Q: What is the target?

A: It is a DUF1735 domain-containing protein from unclassified Flavobacteriaceae, possibly just one domain of it.

Q: Here are the sequences.

Target: MKTNLLKNYSFLLFLGFVFNSCVNNLDFNQVDYSATPVYNSPIIFFDLNQNHFIDTATNTDILTLTEITNITVFENSFIRDNTERVAITIEVNNQFNRNFTFAMDFLDGNNNVLYSAINFTAPSNQLTVPVIAPIVIANNQNFLSTRKIRVTIQMSAGTTMLDPDIIQNVSFKSTGIYYIRT

Starting minibinder: DIIKFDYNNISEKEYPDYVEVNIEFEYDGLIFIQILRLSKEEYDELLKGDDRSIKFEFGGIEYEAILKSDD

The predicted pose of the binder on its target:
Amino acid sequence: MKTNLLKNYSFLLFLGFVFNSCVNNLDFNQVDYSATPVYNSPIIFFDLNQNHFIDTATNTDILTLTEITNITVFENSFIRDNTERVAITIEVNNQFNRNFTFAMDFLDGNNNVLYSAINFTAPSNQLTVPVIAPIVIANNQNFLSTRKIRVTIQMSAGTTMLDPDIIQNVSFKSTGIYYIRT
Amino acid sequence: DIIKFDYNNISEKEYPDYVEVNIEFEYDGLIFIQILRLSKEEYDELLKGDDRSIKFEFGGIEYEAILKSDD
Repeated sequence: MKTNLLKNYSFLLFLGFVFNSCVNNLDFNQVDYSATPVYNSPIIFFDLNQNHFIDTATNTDILTLTEITNITVFENSFIRDNTERVAITIEVNNQFNRNFTFAMDFLDGNNNVLYSAINFTAPSNQLTVPVIAPIVIANNQNFLSTRKIRVTIQMSAGTTMLDPDIIQNVSFKSTGIYYIRT
Repeated sequence: DIIKFDYNNISEKEYPDYVEVNIEFEYDGLIFIQILRLSKEEYDELLKGDDRSIKFEFGGIEYEAILKSDD
């Protein structure tokens, strides 16, 4: 005991200094904590049923459809100038008895393809969440010119054509996660 | 200017080795999320503070987010 008294007193004084210096609030400026700001934005979502894949004039299946939407995220100069990478999320709920193949293309305002590496299969009667590599802007500078998203939808051929009276649905939902450099 | 907001803009998820704190905030008319990864020790120290707040800077603006006690 006598030999530890001075150490304990110094330790208590040190703690008193720390507690008196307004350390009750966490301040991420100039501190060790890691912080990553992101902007989340929807990209495209759609729901299709069996009738979207039936050509009533020929009484045959339509095996390929295309969905296009405009996106405005890179019209905002702060996002365009400060995005370091983009993570794309996709969720497909396929309630058809057919498989679907999806390809997502990123287009400029003149329909030139800027990025086209995203494609996957959504098996029948399953929820599919594909693994998608992030788009690193430093390696894909022209991606910042994106103004449109095109999704190409390919349904597998069946042994019989789709029945318009049997309800089948497929939903496609996609968001972008834009990582902001600080 | 300092923009203060309460825990309704904050969500937390605990992992084996860290706590992920997600803070929703507005800048330039857009909604951003500040994603923080705190060690368990850092998170415990945060909860011991009477104010239970996290300050950060984004785009030249200072923000203060207040985490509510679970009690």

Where do they meet?

A: The binder's fourth strand pairs with target strand residues Ser34 to Val38, near the target's hydrophobic Tyr39, Phe78, Ile79 and Ile180. All structures and binding outcomes here are computed, not measured.

Q: What does the binder candidate D50E+F58M do?

A: It is predicted to destabilize the complex greatly, and the pose changes. Loop position 50 loses a faint contact with target Asn24. Met58 touches the same target residues as Phe58 (Pro37, Phe78 and Ile180), so a rigid ring may fill that patch better, though neither mutation is isolated.

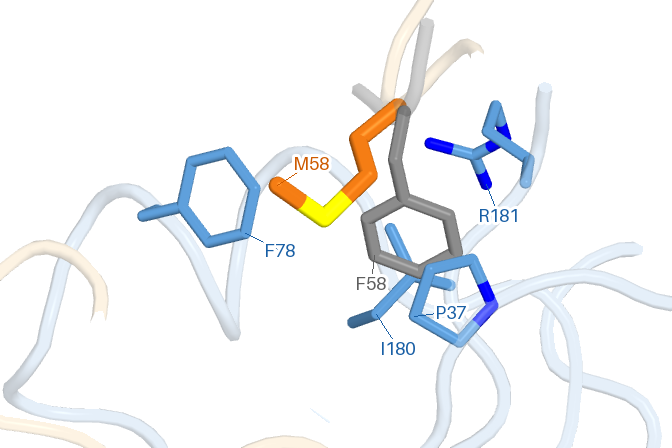
F58M near target Pro37, Phe78 and Ile180, with the old side chain gray, the new one orange and target residues blue. Here and below, any dashes link polar atoms that lie close in one sampled model; only those that persist from model to model count as bonds in the text.

Q: And Q34K?

A: The predicted effect is strongly negative. Binder Gln34, on the pairing strand, rests against target Pro37, while the lysine version cannot be placed reliably. A charge may suit that nonpolar ring poorly.

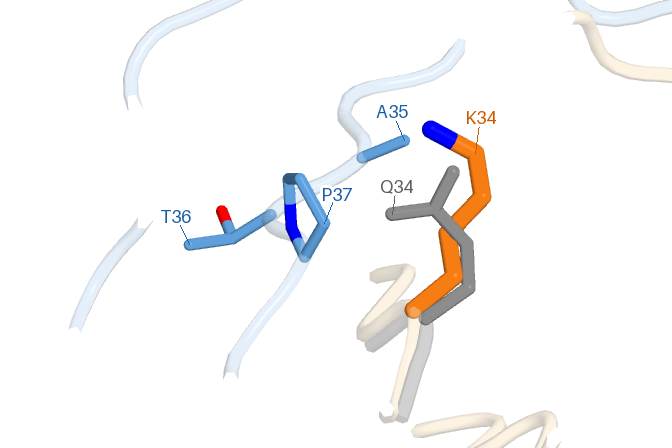
Q34K overlaid on the earlier pose, beside target Ala35, Thr36 and Pro37.

Q: How does L30Y+K55F fare?

A: It is a much poorer predicted binder, with a shifted pose. Tyr30 keeps leucine's contacts with target Tyr39 and Ile79 and adds Asn76. On the fifth strand, Phe55 gives up lysine's contact with target Asp27 and only grazes Phe28 and Tyr33. Extra bulk or a lost charge attraction could be responsible.

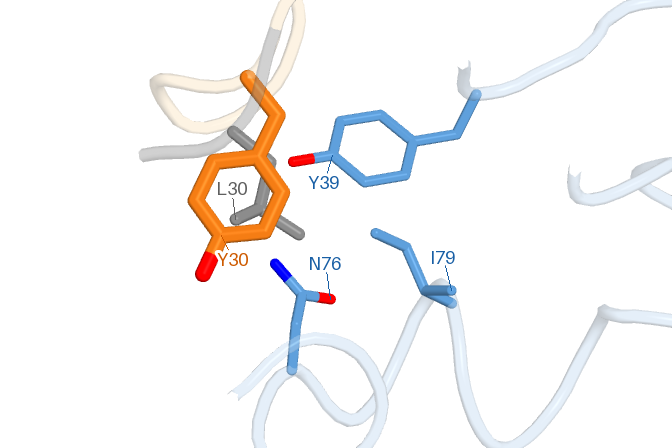
L30Y beside target Tyr39, Asn76 and Ile79.

Q: What about G49S+F56T?

A: This is computed to be highly unfavorable, with no dependable pose. The binder's loop residue Gly49 had no stable target contact, and Phe56 only brushed target Asn29. Contacts don't explain the loss; the binder's own fold might be disturbed.

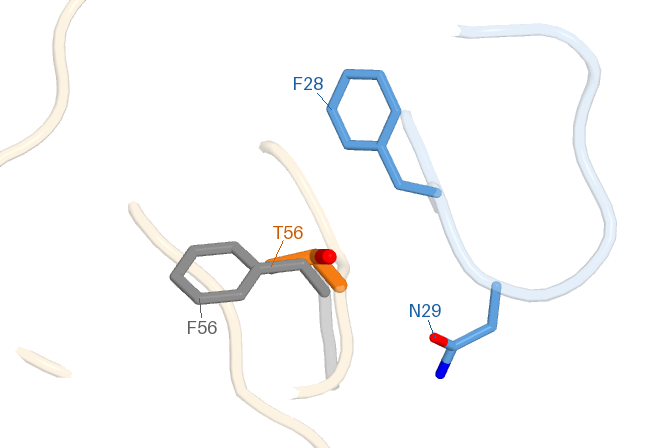
F56T overlaid on the earlier pose, near target Phe28 and Asn29.

Q: What happens with Q34M?

A: It is predicted to stabilize the complex and becomes the working design. Where glutamine touched only target Pro37, Met34 lies along Ala35, Thr36 and Pro37. Lysine is similarly long and flexible, so methionine's nonpolar character probably makes the difference.

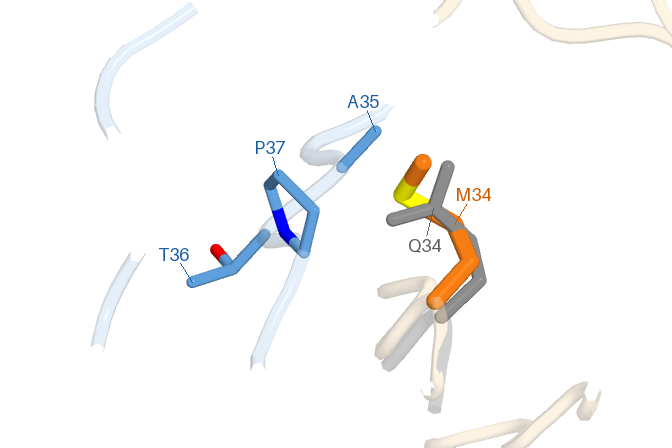
Q34M beside target Ala35, Thr36 and Pro37.

Q: And I33S+L36R?

A: The pair is predicted to be strongly deleterious, and the binder sits differently. Ser33 keeps the backbone hydrogen bond to target Val38 but loses isoleucine's packing against it. Binder Leu36 lay against target Tyr33 and Ala35, whereas arginine just skims Ala35. Both mutations remove hydrophobic contact from the pairing strand, a plausible cause.

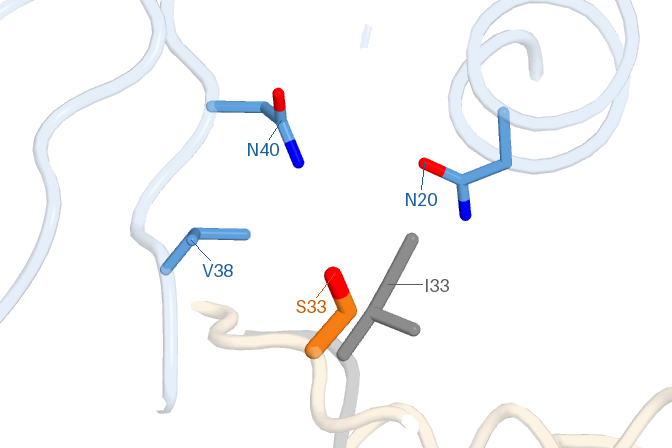
I33S near target Val38 and Asn40.

Q: What does R37E+E42N do?

A: It is predicted to be roughly neutral and is not kept. Binder position 37 retains its backbone hydrogen bond to target Ser34 despite the charge reversal. As the pose shifts, helix position 42 trades light contacts with target Phe28, Asp32 and Tyr33 for packing on Val31 and a hydrogen bond to Asp32's backbone.

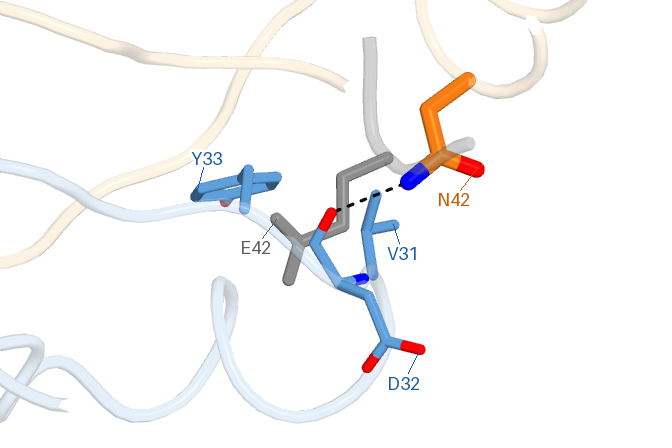
E42N near target Val31, Asp32 and Tyr33.

Q: And E42N+K55V?

A: Predicted binding hardly changes, so the working design stands. The pose shifts, and Asn42 now meets target Leu26. Val55 loses a backbone-mediated hydrogen bond with target Tyr33 and only grazes Phe28. Lysine therefore seems dispensable at binder position 55 in this setting.

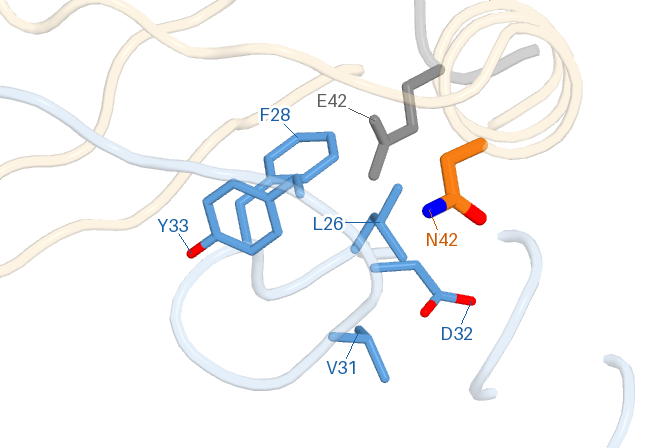
E42N near target Leu26, Phe28 and Tyr33.

Q: How about I33L?

A: The candidate is a far poorer predicted binder. Binder Ile33 both hydrogen-bonds through its backbone to target Val38 and packs against it; with leucine, no reliable pose emerges. Hydrophobicity alone seems insufficient. Isoleucine branches at the beta carbon, which favors strand geometry, and leucine does not.

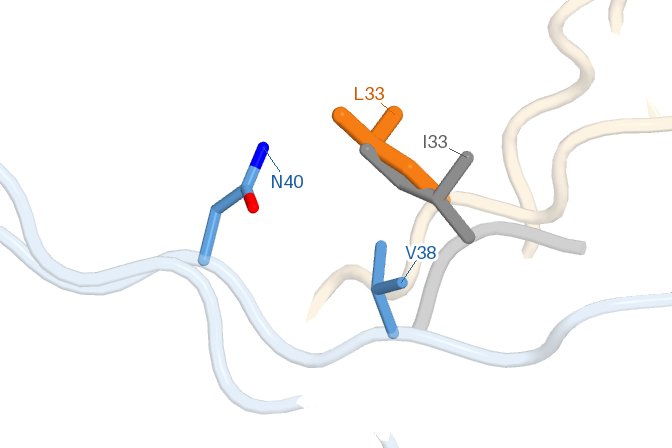
I33L overlaid on the earlier pose, near target Val38 and Asn40.

Q: What comes of D51I+R52K?

A: The predicted effect is positive, and both mutations join Met34 in the working design. Neither of these binder loop positions had a lasting target contact. Now Ile51 packs against target Asn25 and Leu26, and Lys52 forms a backbone hydrogen bond with Asn24. In the shifted pose, binder Leu36, Arg37 and Leu38 gain packing on target Phe28, Ser34 and Leu26, respectively. The target's loop appears to become a second anchor.

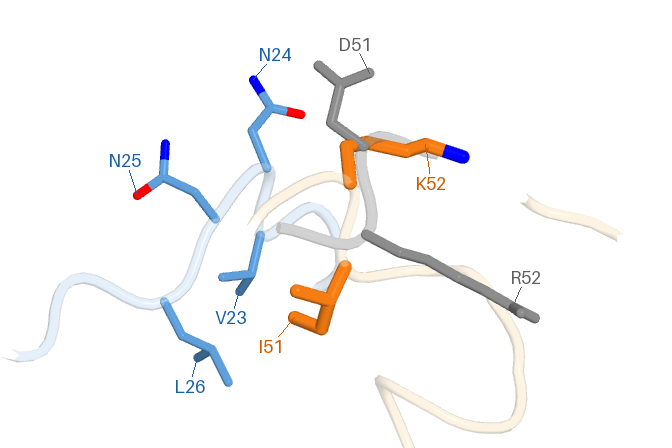
D51I+R52K beside target Asn24, Asn25 and Leu26.

Q: And Y27E+I33S?

A: This is computed to be very unfavorable, leaving the pose uncertain. Binder Tyr27, on the third strand, had packed against target Phe78, and Ile33 against target Val38. Polar replacements probably serve these hydrophobic partners badly, though their shares cannot be separated.

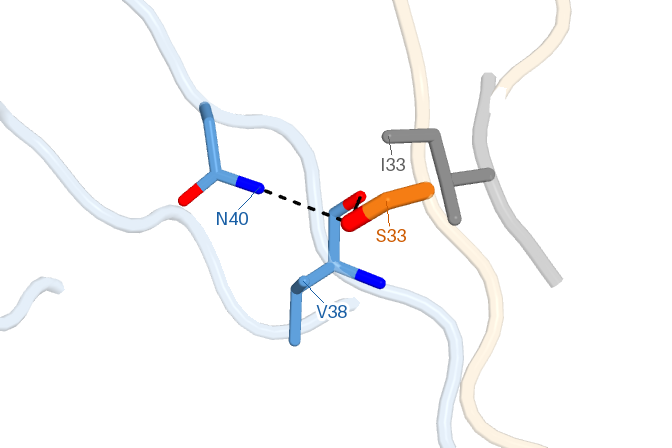
I33S near target Val38 and Asn40.

Q: What about I33E+K52R?

A: A large destabilization of the complex is predicted. Glu33 keeps the backbone bond to target Val38 and adds a hydrogen bond to Asn40, but loses the Val38 packing. Arg52 loses the bond to target Asn24. As the pose shifts, binder Leu36 and Leu38 leave target Phe28, and Leu38 also leaves Leu26. The new polar contact apparently cannot compensate.

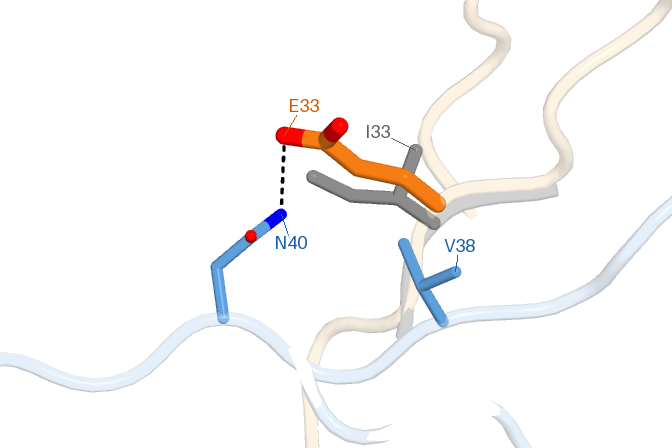
I33E near target Val38 and Asn40.

Q: How does L38F+I51D do?

A: It is a poorer predicted binder. On the pairing strand, Phe38 meets target Tyr33 instead of Leu26 and Phe28, while Asp51 loses isoleucine's contacts with Asn25 and Leu26. The pose shifts, and binder Leu36 also moves from target Phe28 to Tyr33. This suggests the grip around Leu26 and Phe28 matters.

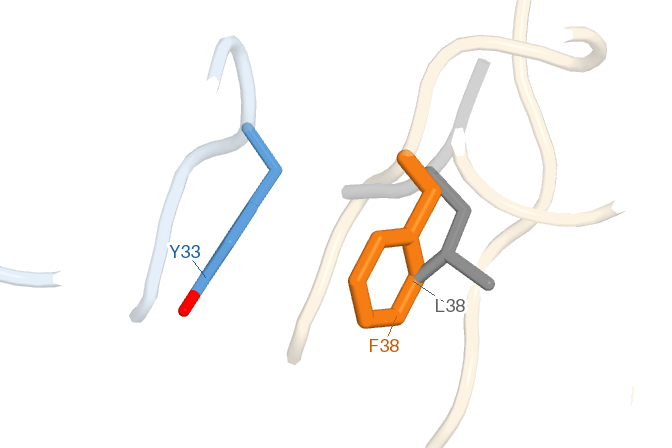
L38F beside target Tyr33.

Q: And L30A+I51L?

A: These are predicted to be severely deleterious together, with no trustworthy pose. Binder Leu30 had covered target Tyr39 and Ile79, which alanine may be too short to do. Leucine might also fit target Asn25 and Leu26 less well than Ile51 did. Either could be at fault.

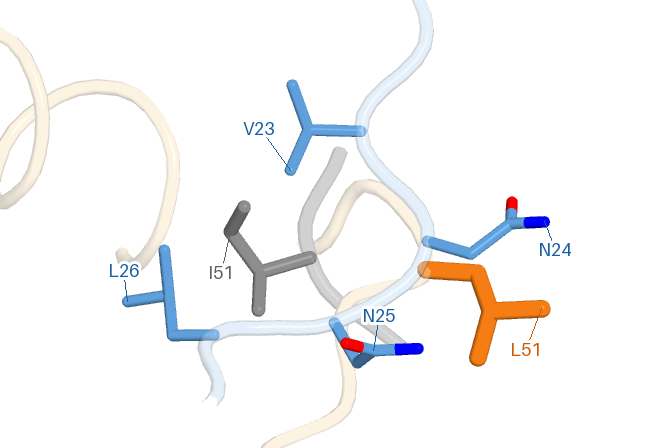
I51L overlaid on the earlier pose, near target Asn24, Asn25 and Leu26.

Q: What does I33V+E57H do?

A: It is predicted to be beneficial and becomes the working design. Val33, beta-branched like isoleucine, keeps both the backbone bond and the packing with target Val38. On the fifth strand, His57 retains glutamate's backbone-mediated bond with target Asn29 and adds another hydrogen bond and packing there. Binder Ser53 gains a hydrogen bond to target Asn25, while Ile51 and Lys55 stop packing against it. The Asn29 contacts may explain the gain, but neither mutation appears alone.

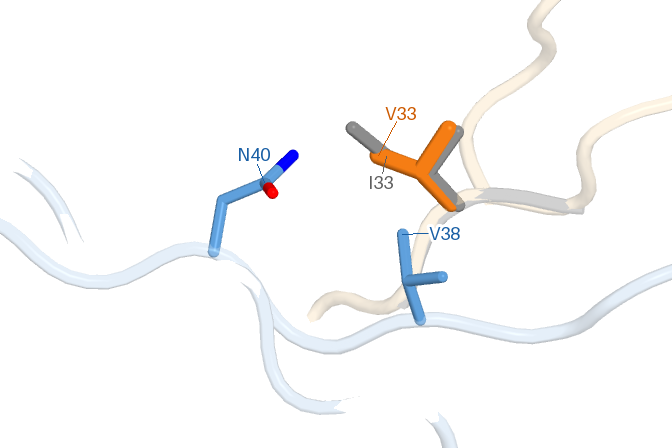
I33V near target Val38 and Asn40.

Q: Which design is best overall?

A: The one carrying I33V+Q34M+D51I+R52K+E57H, a far better predicted binder than the start, with a confidently modelled interface.

Its sequence: DIIKFDYNNISEKEYPDYVEVNIEFEYDGLIFVMILRLSKEEYDELLKGDIKSIKFHFGGIEYEAILKSDD

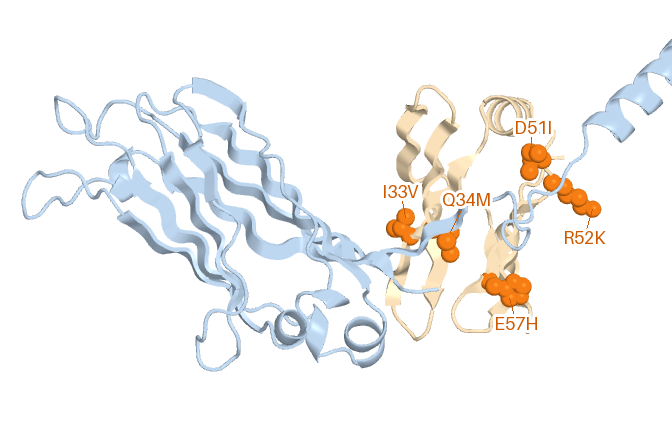
The final complex, with the target pale blue, the binder pale orange and the mutated side chains as orange spheres.

Q: What does this target want from a binder?

A: The predictions favor backbone pairing from binder positions 33, 35 and 37 to target Val38, Thr36 and Ser34. Position 33 does best with beta-branched valine or isoleucine, and position 34 with nonpolar methionine. Binder Tyr27, Leu30, Phe32 and Phe58 together cover the hydrophobic patch of target Tyr39, Phe78, Ile79 and Ile180.

They also favor holding the target's loop from Asn24 to Asn29. Aliphatic binder residues Leu36, Leu38, Ile51 and Ile54 gather around target Leu26 and Phe28, while binder Lys52, Ser53, Lys55 and His57 supply hydrogen bonds, largely through the backbone.

The clearest things to avoid are leucine at binder position 33 and lysine at 34. Paired mutations also argue, less directly, against polar residues at 27, 33 and 36, against resizing Leu30 or Leu38, and against replacing Phe56 or Phe58.